# Stepwise editing of a minibinder against carboxymuconolactone decarboxylase

The target was carboxymuconolactone decarboxylase from Actinomycetes.

Target sequence: MSLTEQGSSAQGSSAQGSSAQGGSAQGSSARRLAGEEVVREMLGADFLHRSMAGPADGPPGPGADLARLALEQCYGDIWTRPGLDRRSRSLITLGILMAQGRPAELRNHVRGALGNGLTPEEILEATLHSAPYVGLPAAGQAFATATETLKEPGH

Starting binder sequence: GDERRRELGERLRELADALKRAEGDEEAFREIRAEALEVLSEAAEEFDDERSRALRELLDELREAARSYPLDEGQQQYFITMLRAAARVVLGER

Here is the predicted structure of the unmutated complex.
């Protein structure tokens, strides 16, 4: 799924142990801890805390639940799976976001793709590759978004 | 106590780094992984709260991963990521 702002998908129910409500490190499941480590490796601790763990530990409700589910299900359960390496998972994710026209999430996953070992050149090549499938206007928008993101310091 | 916890957490981090350096060397990876599982088991015993439960869940996941065939890049990365998560719990890091 995406490296999104607050309020990602929150479907999910099961917490290990008697209560997971309001838990941060103290109530965190192995799934949550694994997801946090994936996001930290891809995007760094500041993004993890500001955009995912902080919201997940916020006031109880659908917003916190969406952030928690993103950490647990997307990053903890799926991004950790060994059957496809992280650079390949980033390429699939970039393609989906280019087709959906989601520039904020695309920017996040350009950053995550760098964290997963894709080069700027490979990321830009991926935007070109998308053109026969998403159309030249969407591919052009994706190229521009990626180019802007790749100019950020600290990449 | 706190000194023992810090020693074990730092050891887990050192072992995760050693696993990263050993990627692609299956024999070395398996040897370091075996030590990492022992250290993680010891670390889980140093807690009696939710951290012990979380560490035991991570240990169970890593033991299951250690039974996997083949030891490919995905399995190696999975193990390293999970061990780093465990080290962070032991060290009390966010």
């Amino acid at each position: 799924m995406s490296l999104t702002e607050q309020g990602s998908s929150a479907q999910g129910s099961s917490a290990q142990g008697s209560s997971a409500q309001g838990g941060s490190a103290q109530g965190s499941s192995a799934r949550r801890l694994a997801g946090e480590e994936v996001v930290r490796e891809m995007l760094g601790a500041d993004f993890l805390h500001r955009s995912m763990a902080g919201p997940a530990d916020g006031p109880p409700g659908p917003g916190a639940d969406l952030a928690r589910l993103a950490l647990e299900q997307c990053y903890g359960d799926i991004w950790t799976r060994p059957g496809l390496d992280r650079r390949s998972r980033s390429l699939i994710t970039l393609g989906i976001l280019m087709a959906q026209g989601r520039p904020a999430e695309l920017r996040n996953h350009v950053r995550g793709a760098l964290g997963n070992g894709l080069t700027p050149e490979e990321i830009l090549e991926a935007t070109l590759h998308s053109a026969p499938y998403v159309g030249l206007p969407a591919a052009g928008q994706a190229f521009a978004t990626a180019t802007e993101t790749l100019k950020e310091p600290g990449h | 106590g706190d000194e023992r916890r810090r020693e074990l957490g730092e050891r887990l981090r050192e072992l995760a780094d050693a696993l990263k350096r050993a990627e692609g060397d299956e024999e070395a990876f398996r040897e370091i992984r075996a030590e990492a599982l022992e250290v993680l088991s010891e670390a889980a015993e140093e807690f009696d709260d939710e951290r012990s439960r979380a560490l035991r869940e991570l240990l169970d996941e890593l033991r299951e991963a250690a039974r996997s065939y083949p030891l490919d890049e995905g399995q190696q990365q999975y193990f390293i990521t999970m061990l780093r998560a465990a080290a962070r719990v032991v060290l009390g890091e966010r």

All structures and outcomes described here were computed rather than measured, and real binding may differ from these predictions.

## Round 1. Leu58 to Val

For Leu58 to Val, in helix 3 of the binder, predicted binding was flat. Both side chains rested against target Ala30. The pose shifted, and binder Glu57 gained contact with target Ser29, while binder Gln77 left target Arg86 and binder Thr81 lost its hydrogen bond to target Glu41. The starting design was retained.

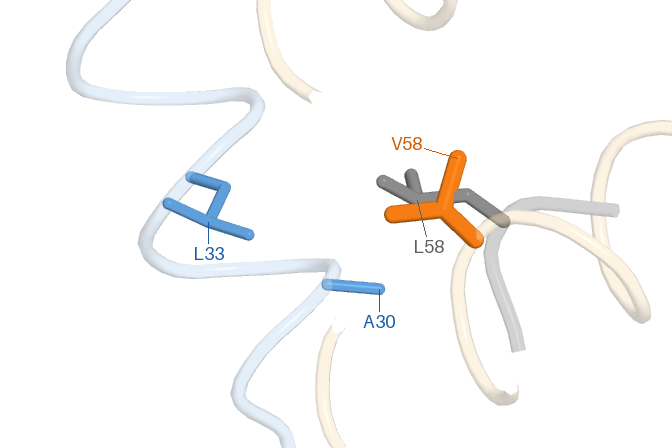
Leu58 to Val is shown with the old side chain in gray, the new one in orange, and target Ala30 and Leu33 in blue. Each close-up shows one of several predicted models, with close polar atoms joined by dashes; a bond that most other predictions lack is treated as absent in the text.

## Round 2. Glu50 to Asp

With Glu50 to Asp introduced into helix 3, binding was expected to stay about the same. Glutamate had touched target Gln26, whereas the shorter aspartate kept the charge but found no lasting partner. That contact therefore appeared dispensable. The edit was not kept.

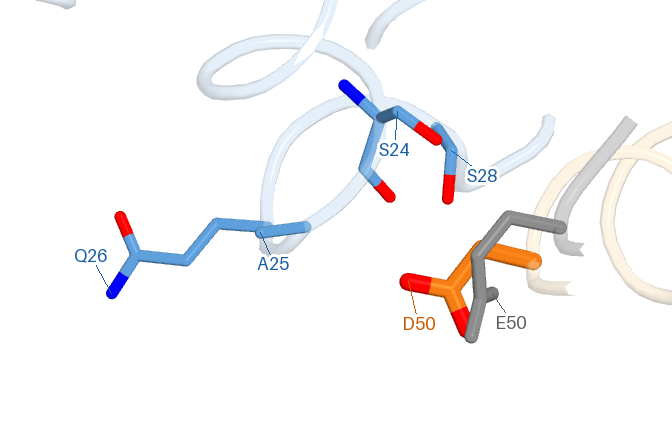
Glu50 to Asp is shown near target Ser24, Ala25, Gln26 and Ser28.

## Round 3. Ala22 to Ile

Introduced into helix 1, Ala22 to Ile was an improvement for predicted binding. Neither residue made persistent contact with the target. Elsewhere, binder Tyr69 gained a hydrogen bond to target Arg81, and binder Tyr78 settled against target Pro82. The larger hydrophobic side chain may have acted indirectly, by adjusting the binder's own packing. This became the best design so far.

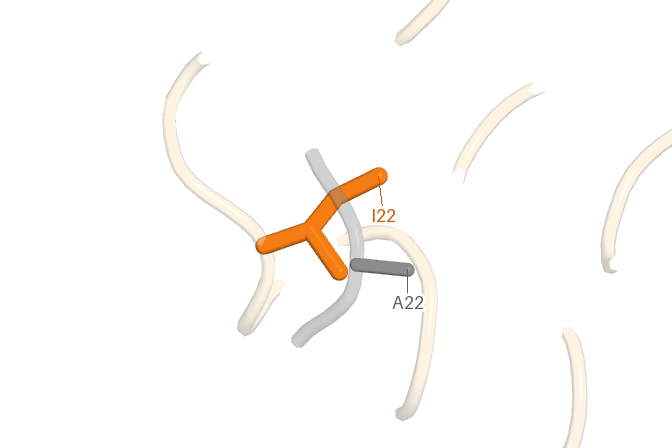
Ala22 to Ile is shown with no target residue near enough to be drawn.

## Round 4. Leu58 to Phe

Upon the edit of Leu58 to Phe, the complex was predicted to form more readily. Leucine had reached only target Ala30, but the aromatic ring also met Leu33, about a turn along the same target helix. Binder Ala85 and Val89 gave up their contacts with Leu33, and Ala85 gained one with target Glu37. Wider coverage of this nonpolar patch from helix 3 plausibly explained the gain, and Phe58 was carried forward.

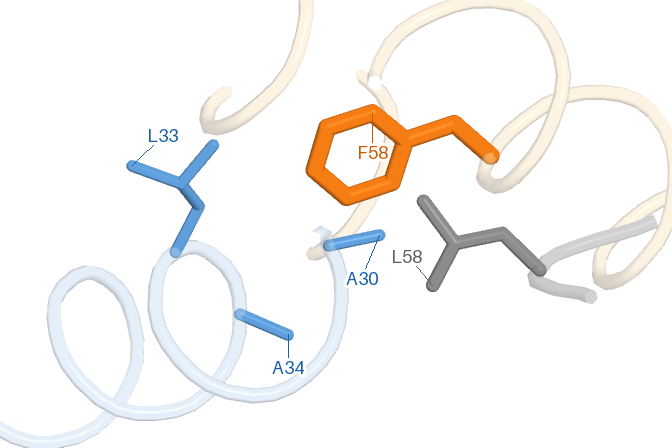
Leu58 to Phe is shown with target Ala30, Leu33 and Ala34.

## Round 5. Arg94 to Phe

Arg94 to Phe, at the binder's C terminus, was predicted to disfavor complex formation. In the best design so far, the arginine formed a salt bridge with target Glu36. Phenylalanine instead lay against target Ala25 and Leu33, and these nonpolar contacts apparently did not make up for the lost charge pair. Arg94 was retained.

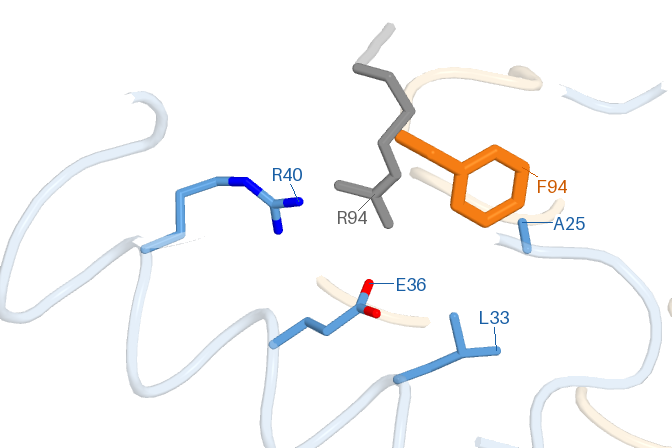
Arg94 to Phe is shown with target Ala25, Leu33, Glu36 and Arg40.

## Round 6. Arg94 to Leu

The binding prediction for Arg94 to Leu was a large loss. The salt bridge to target Glu36 again disappeared, and leucine reached only target Ala25. Binder Gln75 gained contact with target Pro82, but binder Glu73 came close to the similarly charged target Asp85. That repulsion may have compounded the missing bridge. The edit was discarded.

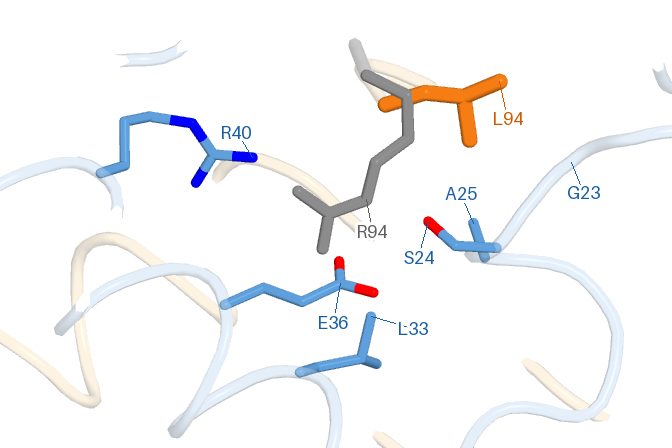
Arg94 to Leu is shown among target residues including Ala25, Leu33, Glu36 and Arg40.

## Round 7. Glu50 to Tyr

For Glu50 to Tyr, predicted binding was sharply down. Old and new side chains both touched target Gly27. Binder Tyr69 lost contact with target Pro82, while binder Met82 and Val89 gained contacts with target Thr80 and Leu33, respectively. These changes did not readily explain so large a drop, although the tolerance of aspartate suggested that an acidic residue suited the position. Glu50 stayed.

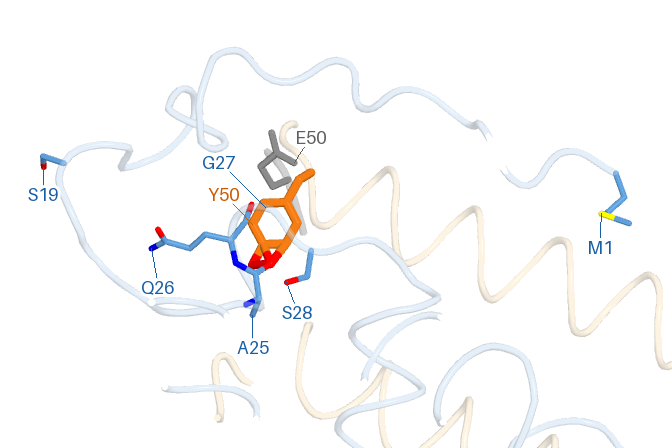
Glu50 to Tyr is shown near target residues including Ala25, Gln26, Gly27 and Ser28.

## Round 8. Arg53 to Glu and Ala85 to Leu

With Arg53 to Glu in helix 3 and Ala85 to Leu in helix 4, binding was expected to weaken greatly. Binder Arg53 had lacked a stable target partner, while Ala85 had sat against target Glu37. The edited binder could not be placed reliably, so its contacts were unknown. Leucine may have crowded a close approach between helices, but its effect could not be separated from the charge reversal. Neither edit was kept.

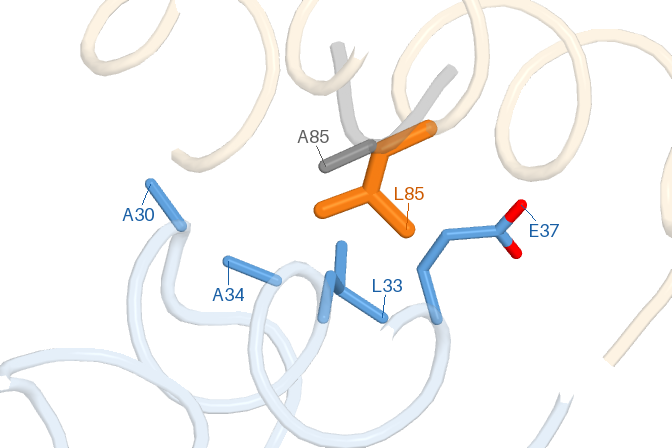
Ala85 to Leu is shown with target Ala30, Leu33, Ala34 and Glu37.

## Round 9. Glu57 to Arg

Introduced into helix 3, Glu57 to Arg was a major setback for predicted binding. Glutamate had both touched target Ala30 and hydrogen bonded to its backbone; arginine kept the contact but lost the bond. A carboxylate can accept a hydrogen bond from an exposed amide at the start of a helix, which an arginine side chain cannot, and this probably accounted for the loss. Glu57 was retained.

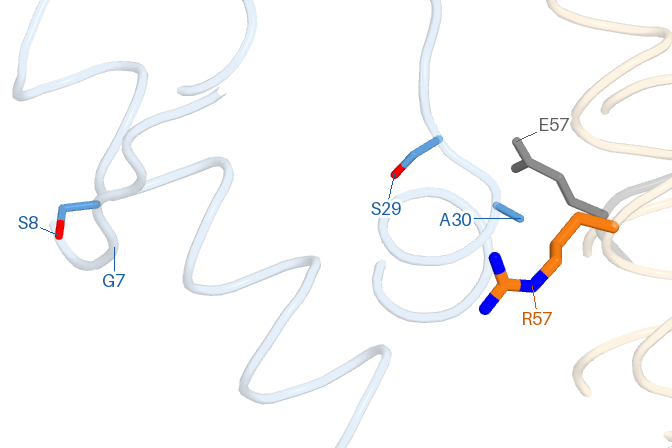
Glu57 to Arg is shown with target Gly7, Ser8, Ser29 and Ala30.

## Round 10. Gly74 to Phe and Gln75 to Phe

Gly74 to Phe and Gln75 to Phe, early in helix 4, were together predicted to leave complex formation largely unaffected. Both original residues had only grazed target Pro82. In a shifted pose, binder Phe74 spread along the target loop from Pro82 to Asp85, while Phe75 remained at the margin of Pro82. The added contact brought no evident net benefit, and the pair was set aside.

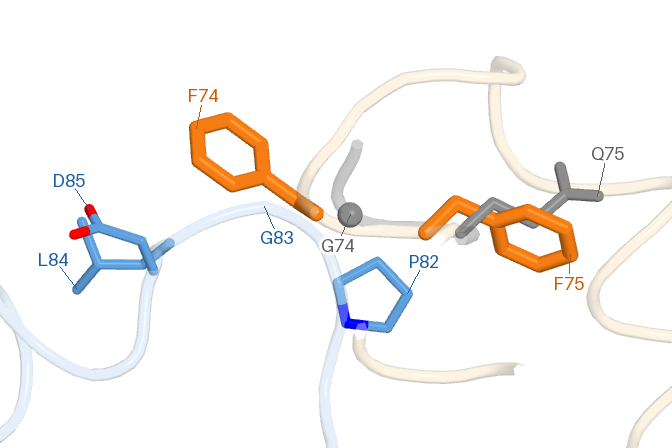
Gly74 to Phe and Gln75 to Phe are shown beside target Pro82, Gly83, Leu84 and Asp85, with the old binder superposed on the new pose.

## Round 11. Arg53 to Val and Tyr69 to Leu

The binding prediction for Arg53 to Val with Tyr69 to Leu was essentially no change. Binder position 53 still had no regular target partner, and leucine preserved the contact that Tyr69, in the loop before helix 4, had made with target Pro82. The pose moved, and binder Gln77 parted from target Arg86. An aliphatic side chain seemed adequate against the proline in this pairing, but neither edit was adopted.

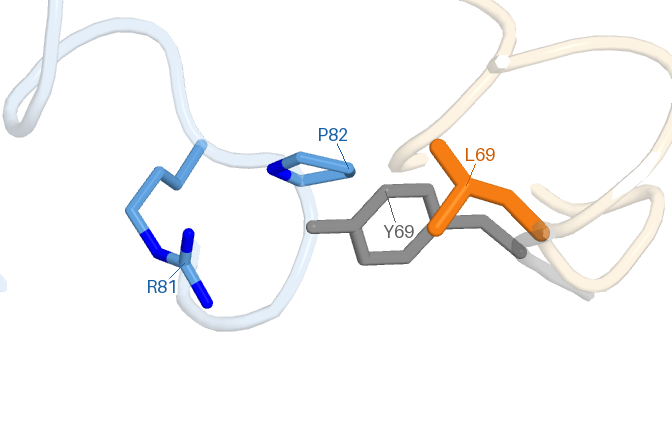
Tyr69 to Leu is shown with target Arg81 and Pro82.

## Round 12. Arg84 to Ile

For Arg84 to Ile, in helix 4, predicted binding fell steeply. Isoleucine preserved the contact with target Glu37 but could not replace the arginine's salt bridge to target Glu41. The pose shifted, and binder Ala85 lost contact with Glu37. The bridge probably helped to hold helix 4 against this acidic face of the target. Arg84 was retained.

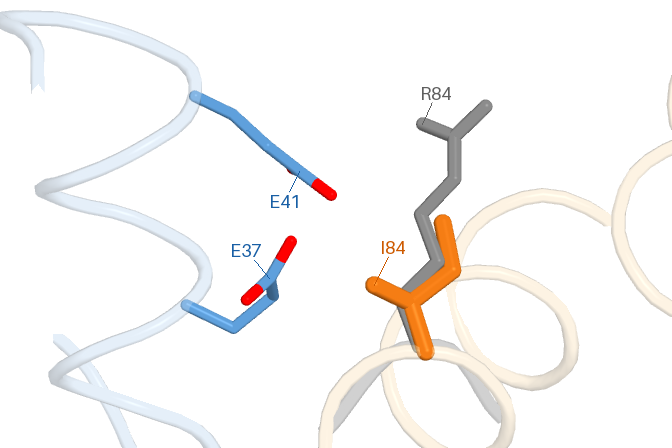
Arg84 to Ile is shown with target Glu37 and Glu41.

## Round 13. Phe58 to Met

With Phe58 to Met, binding was expected to remain much the same. Methionine, like phenylalanine, spanned target Ala30 and Leu33, suggesting that reach mattered more than aromaticity. In the shifted pose, binder Val89 regained target Leu33, and binder Glu73 approached the like charge of target Asp85. The best design so far kept Phe58.

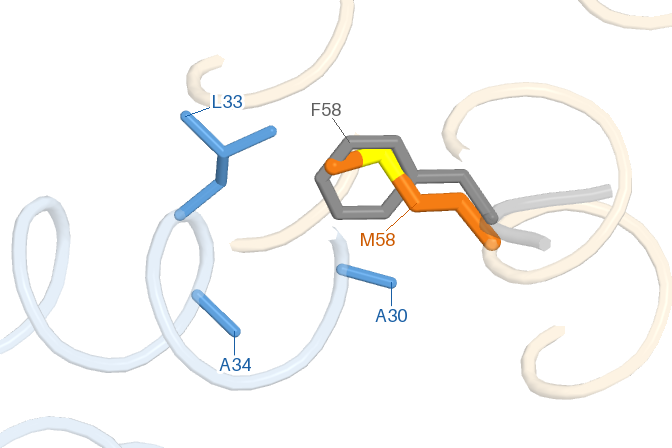
Phe58 to Met is shown with target Ala30, Leu33 and Ala34.

## Round 14. Glu61 to Phe and Leu71 to Pro

Introduced together, Glu61 to Phe in helix 3 and Leu71 to Pro in the following loop were an improvement for predicted binding. Glutamate had made no lasting target contact, whereas phenylalanine lay against target Ala30 and Arg31. Neither residue at binder position 71 engaged the target consistently. As the pose shifted, binder Met82 gained target Thr80 and binder Gln77 left target Arg86.

The ring may have extended the nonpolar surface beside binder Phe58, and proline may have stiffened the loop, but neither edit was tested alone. Both were carried forward.

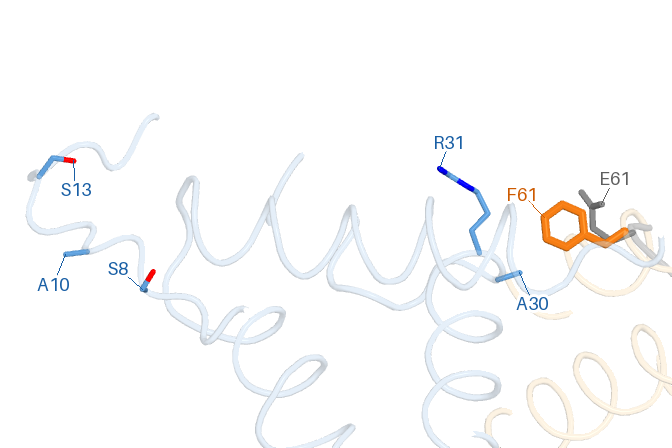
Glu61 to Phe is shown near target residues including Ala30 and Arg31.

## Round 15. Ala85 to Gly

Upon the edit of Ala85 to Gly, the complex was predicted to form less readily. Alanine had rested on target Glu37, which glycine scarcely reached. Removing the methyl group may have loosened the fit and made helix 4 less stable, since glycine is a poor helix former. Ala85 stayed.

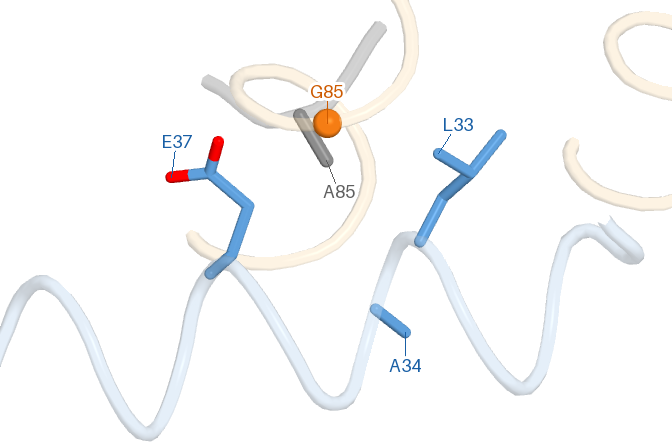
Ala85 to Gly is shown with target Leu33, Ala34 and Glu37.

## Round 16. Arg88 to Lys

Arg88 to Lys, in helix 4, was predicted to disfavor complex formation. Both residues formed a salt bridge with target Glu37 and lay against target Arg40 despite the shared positive charge. The contacts thus did not explain the decline, although arginine's flat guanidinium group may pair with a carboxylate and stack on another arginine better than lysine's amine. The edit was discarded.

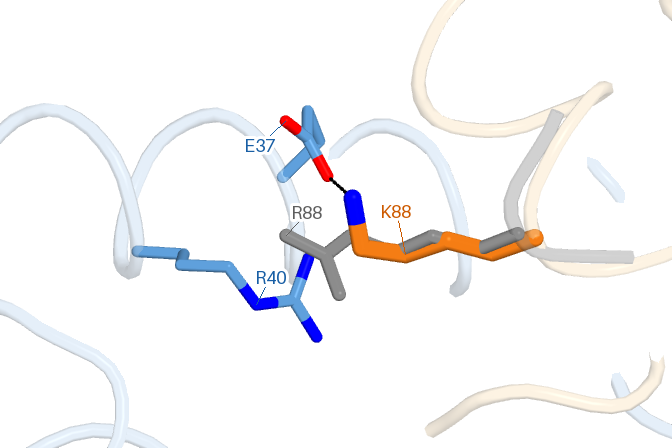
Arg88 to Lys is shown with target Glu37 and Arg40.

## Round 17. Gly74 to Ala

The binding prediction for Gly74 to Ala was a loss. Alanine made fuller contact with target Pro82 than glycine had, and binder Tyr69, Gln77 and Thr81 gained contacts with target Gly83, Arg86 and Glu41, respectively. These gains left the outcome unexplained. Simple crowding was doubtful, because phenylalanine had been tolerated here, albeit in an earlier design and alongside another edit. Gly74 was retained.

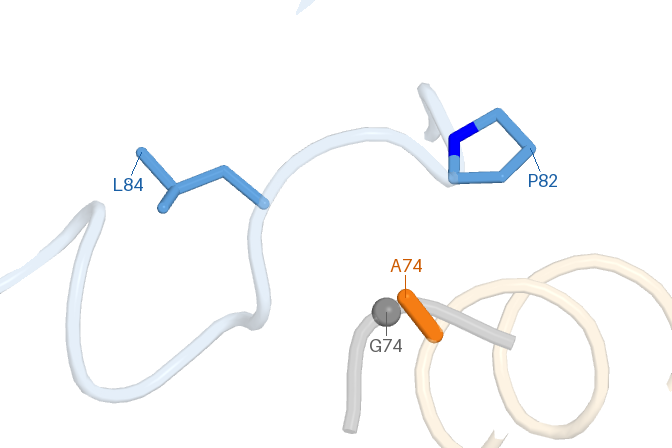
Gly74 to Ala is shown with target Pro82 and Leu84.

## Round 18. Tyr78 to Asp and Arg94 to Glu

For Tyr78 to Asp with Arg94 to Glu, predicted binding was far lower. In the best design so far, Tyr78 in helix 4 covered target Thr80 and Pro82, and binder Arg94 made a backbone hydrogen bond to target Arg40. No dependable arrangement emerged for the edited complex. Loss of the aromatic surface, reversal of the terminal residue's charge, or both could have been responsible. Neither edit was kept.

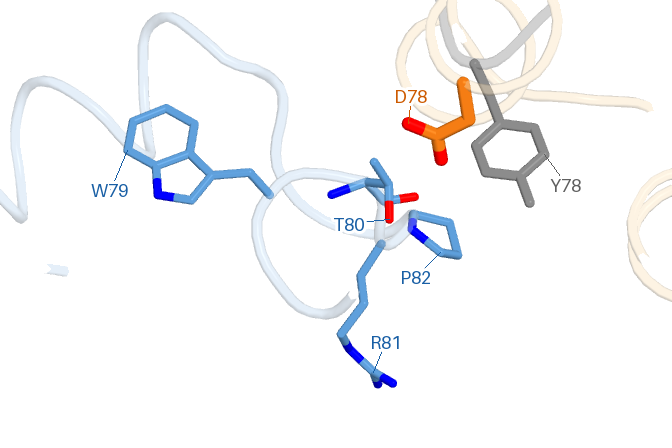
Tyr78 to Asp is shown with target Trp79, Thr80, Arg81 and Pro82.

## The final design and what the target favored

The best design overall came from round 14 and carried Ala22 to Ile, Leu58 to Phe, Glu61 to Phe and Leu71 to Pro. Its predicted binding was far better than that of the starting design, and its interface was modelled with confidence.

Final binder sequence: GDERRRELGERLRELADALKRIEGDEEAFREIRAEALEVLSEAAEEFDDERSRALREFLDFLREAARSYPPDEGQQQYFITMLRAAARVVLGER

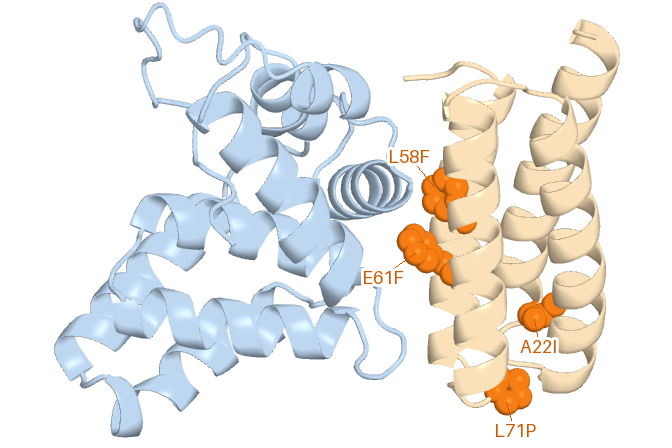
The whole final complex is shown with the target in pale blue, the binder in pale orange, and side chains that differ from the start as orange spheres.

On binder helix 3, the predictions favored a hydrogen bond acceptor, Glu57, for the backbone of target Ala30, and a hydrophobic side chain at position 58, phenylalanine or methionine, long enough to reach target Leu33. Binder Phe61 with Pro71 was favored as a pair, and Ile22 appeared to help from outside the interface.

On helix 4, they favored arginines at positions 84 and 88, opposite target Glu41 and Glu37, with a small alanine at position 85. Binder Thr81, hydrogen bonded to target Glu41 and Arg86, and binder Met82, against target Ala34 and Thr80, completed this face but were never varied. Binder Tyr69 and Tyr78 covered the target from Thr80 to Pro82, and arginine was preferred to hydrophobic residues at the binder's C terminus.

The predictions argued against trading salt bridges for nonpolar contacts, reversing the charge of binder Glu57, or placing tyrosine at position 50. Even conservative edits at binder Gly74, Ala85 and Arg88 were unfavorable, and additional contact with the target loop around Pro82 did not by itself ensure better predicted binding.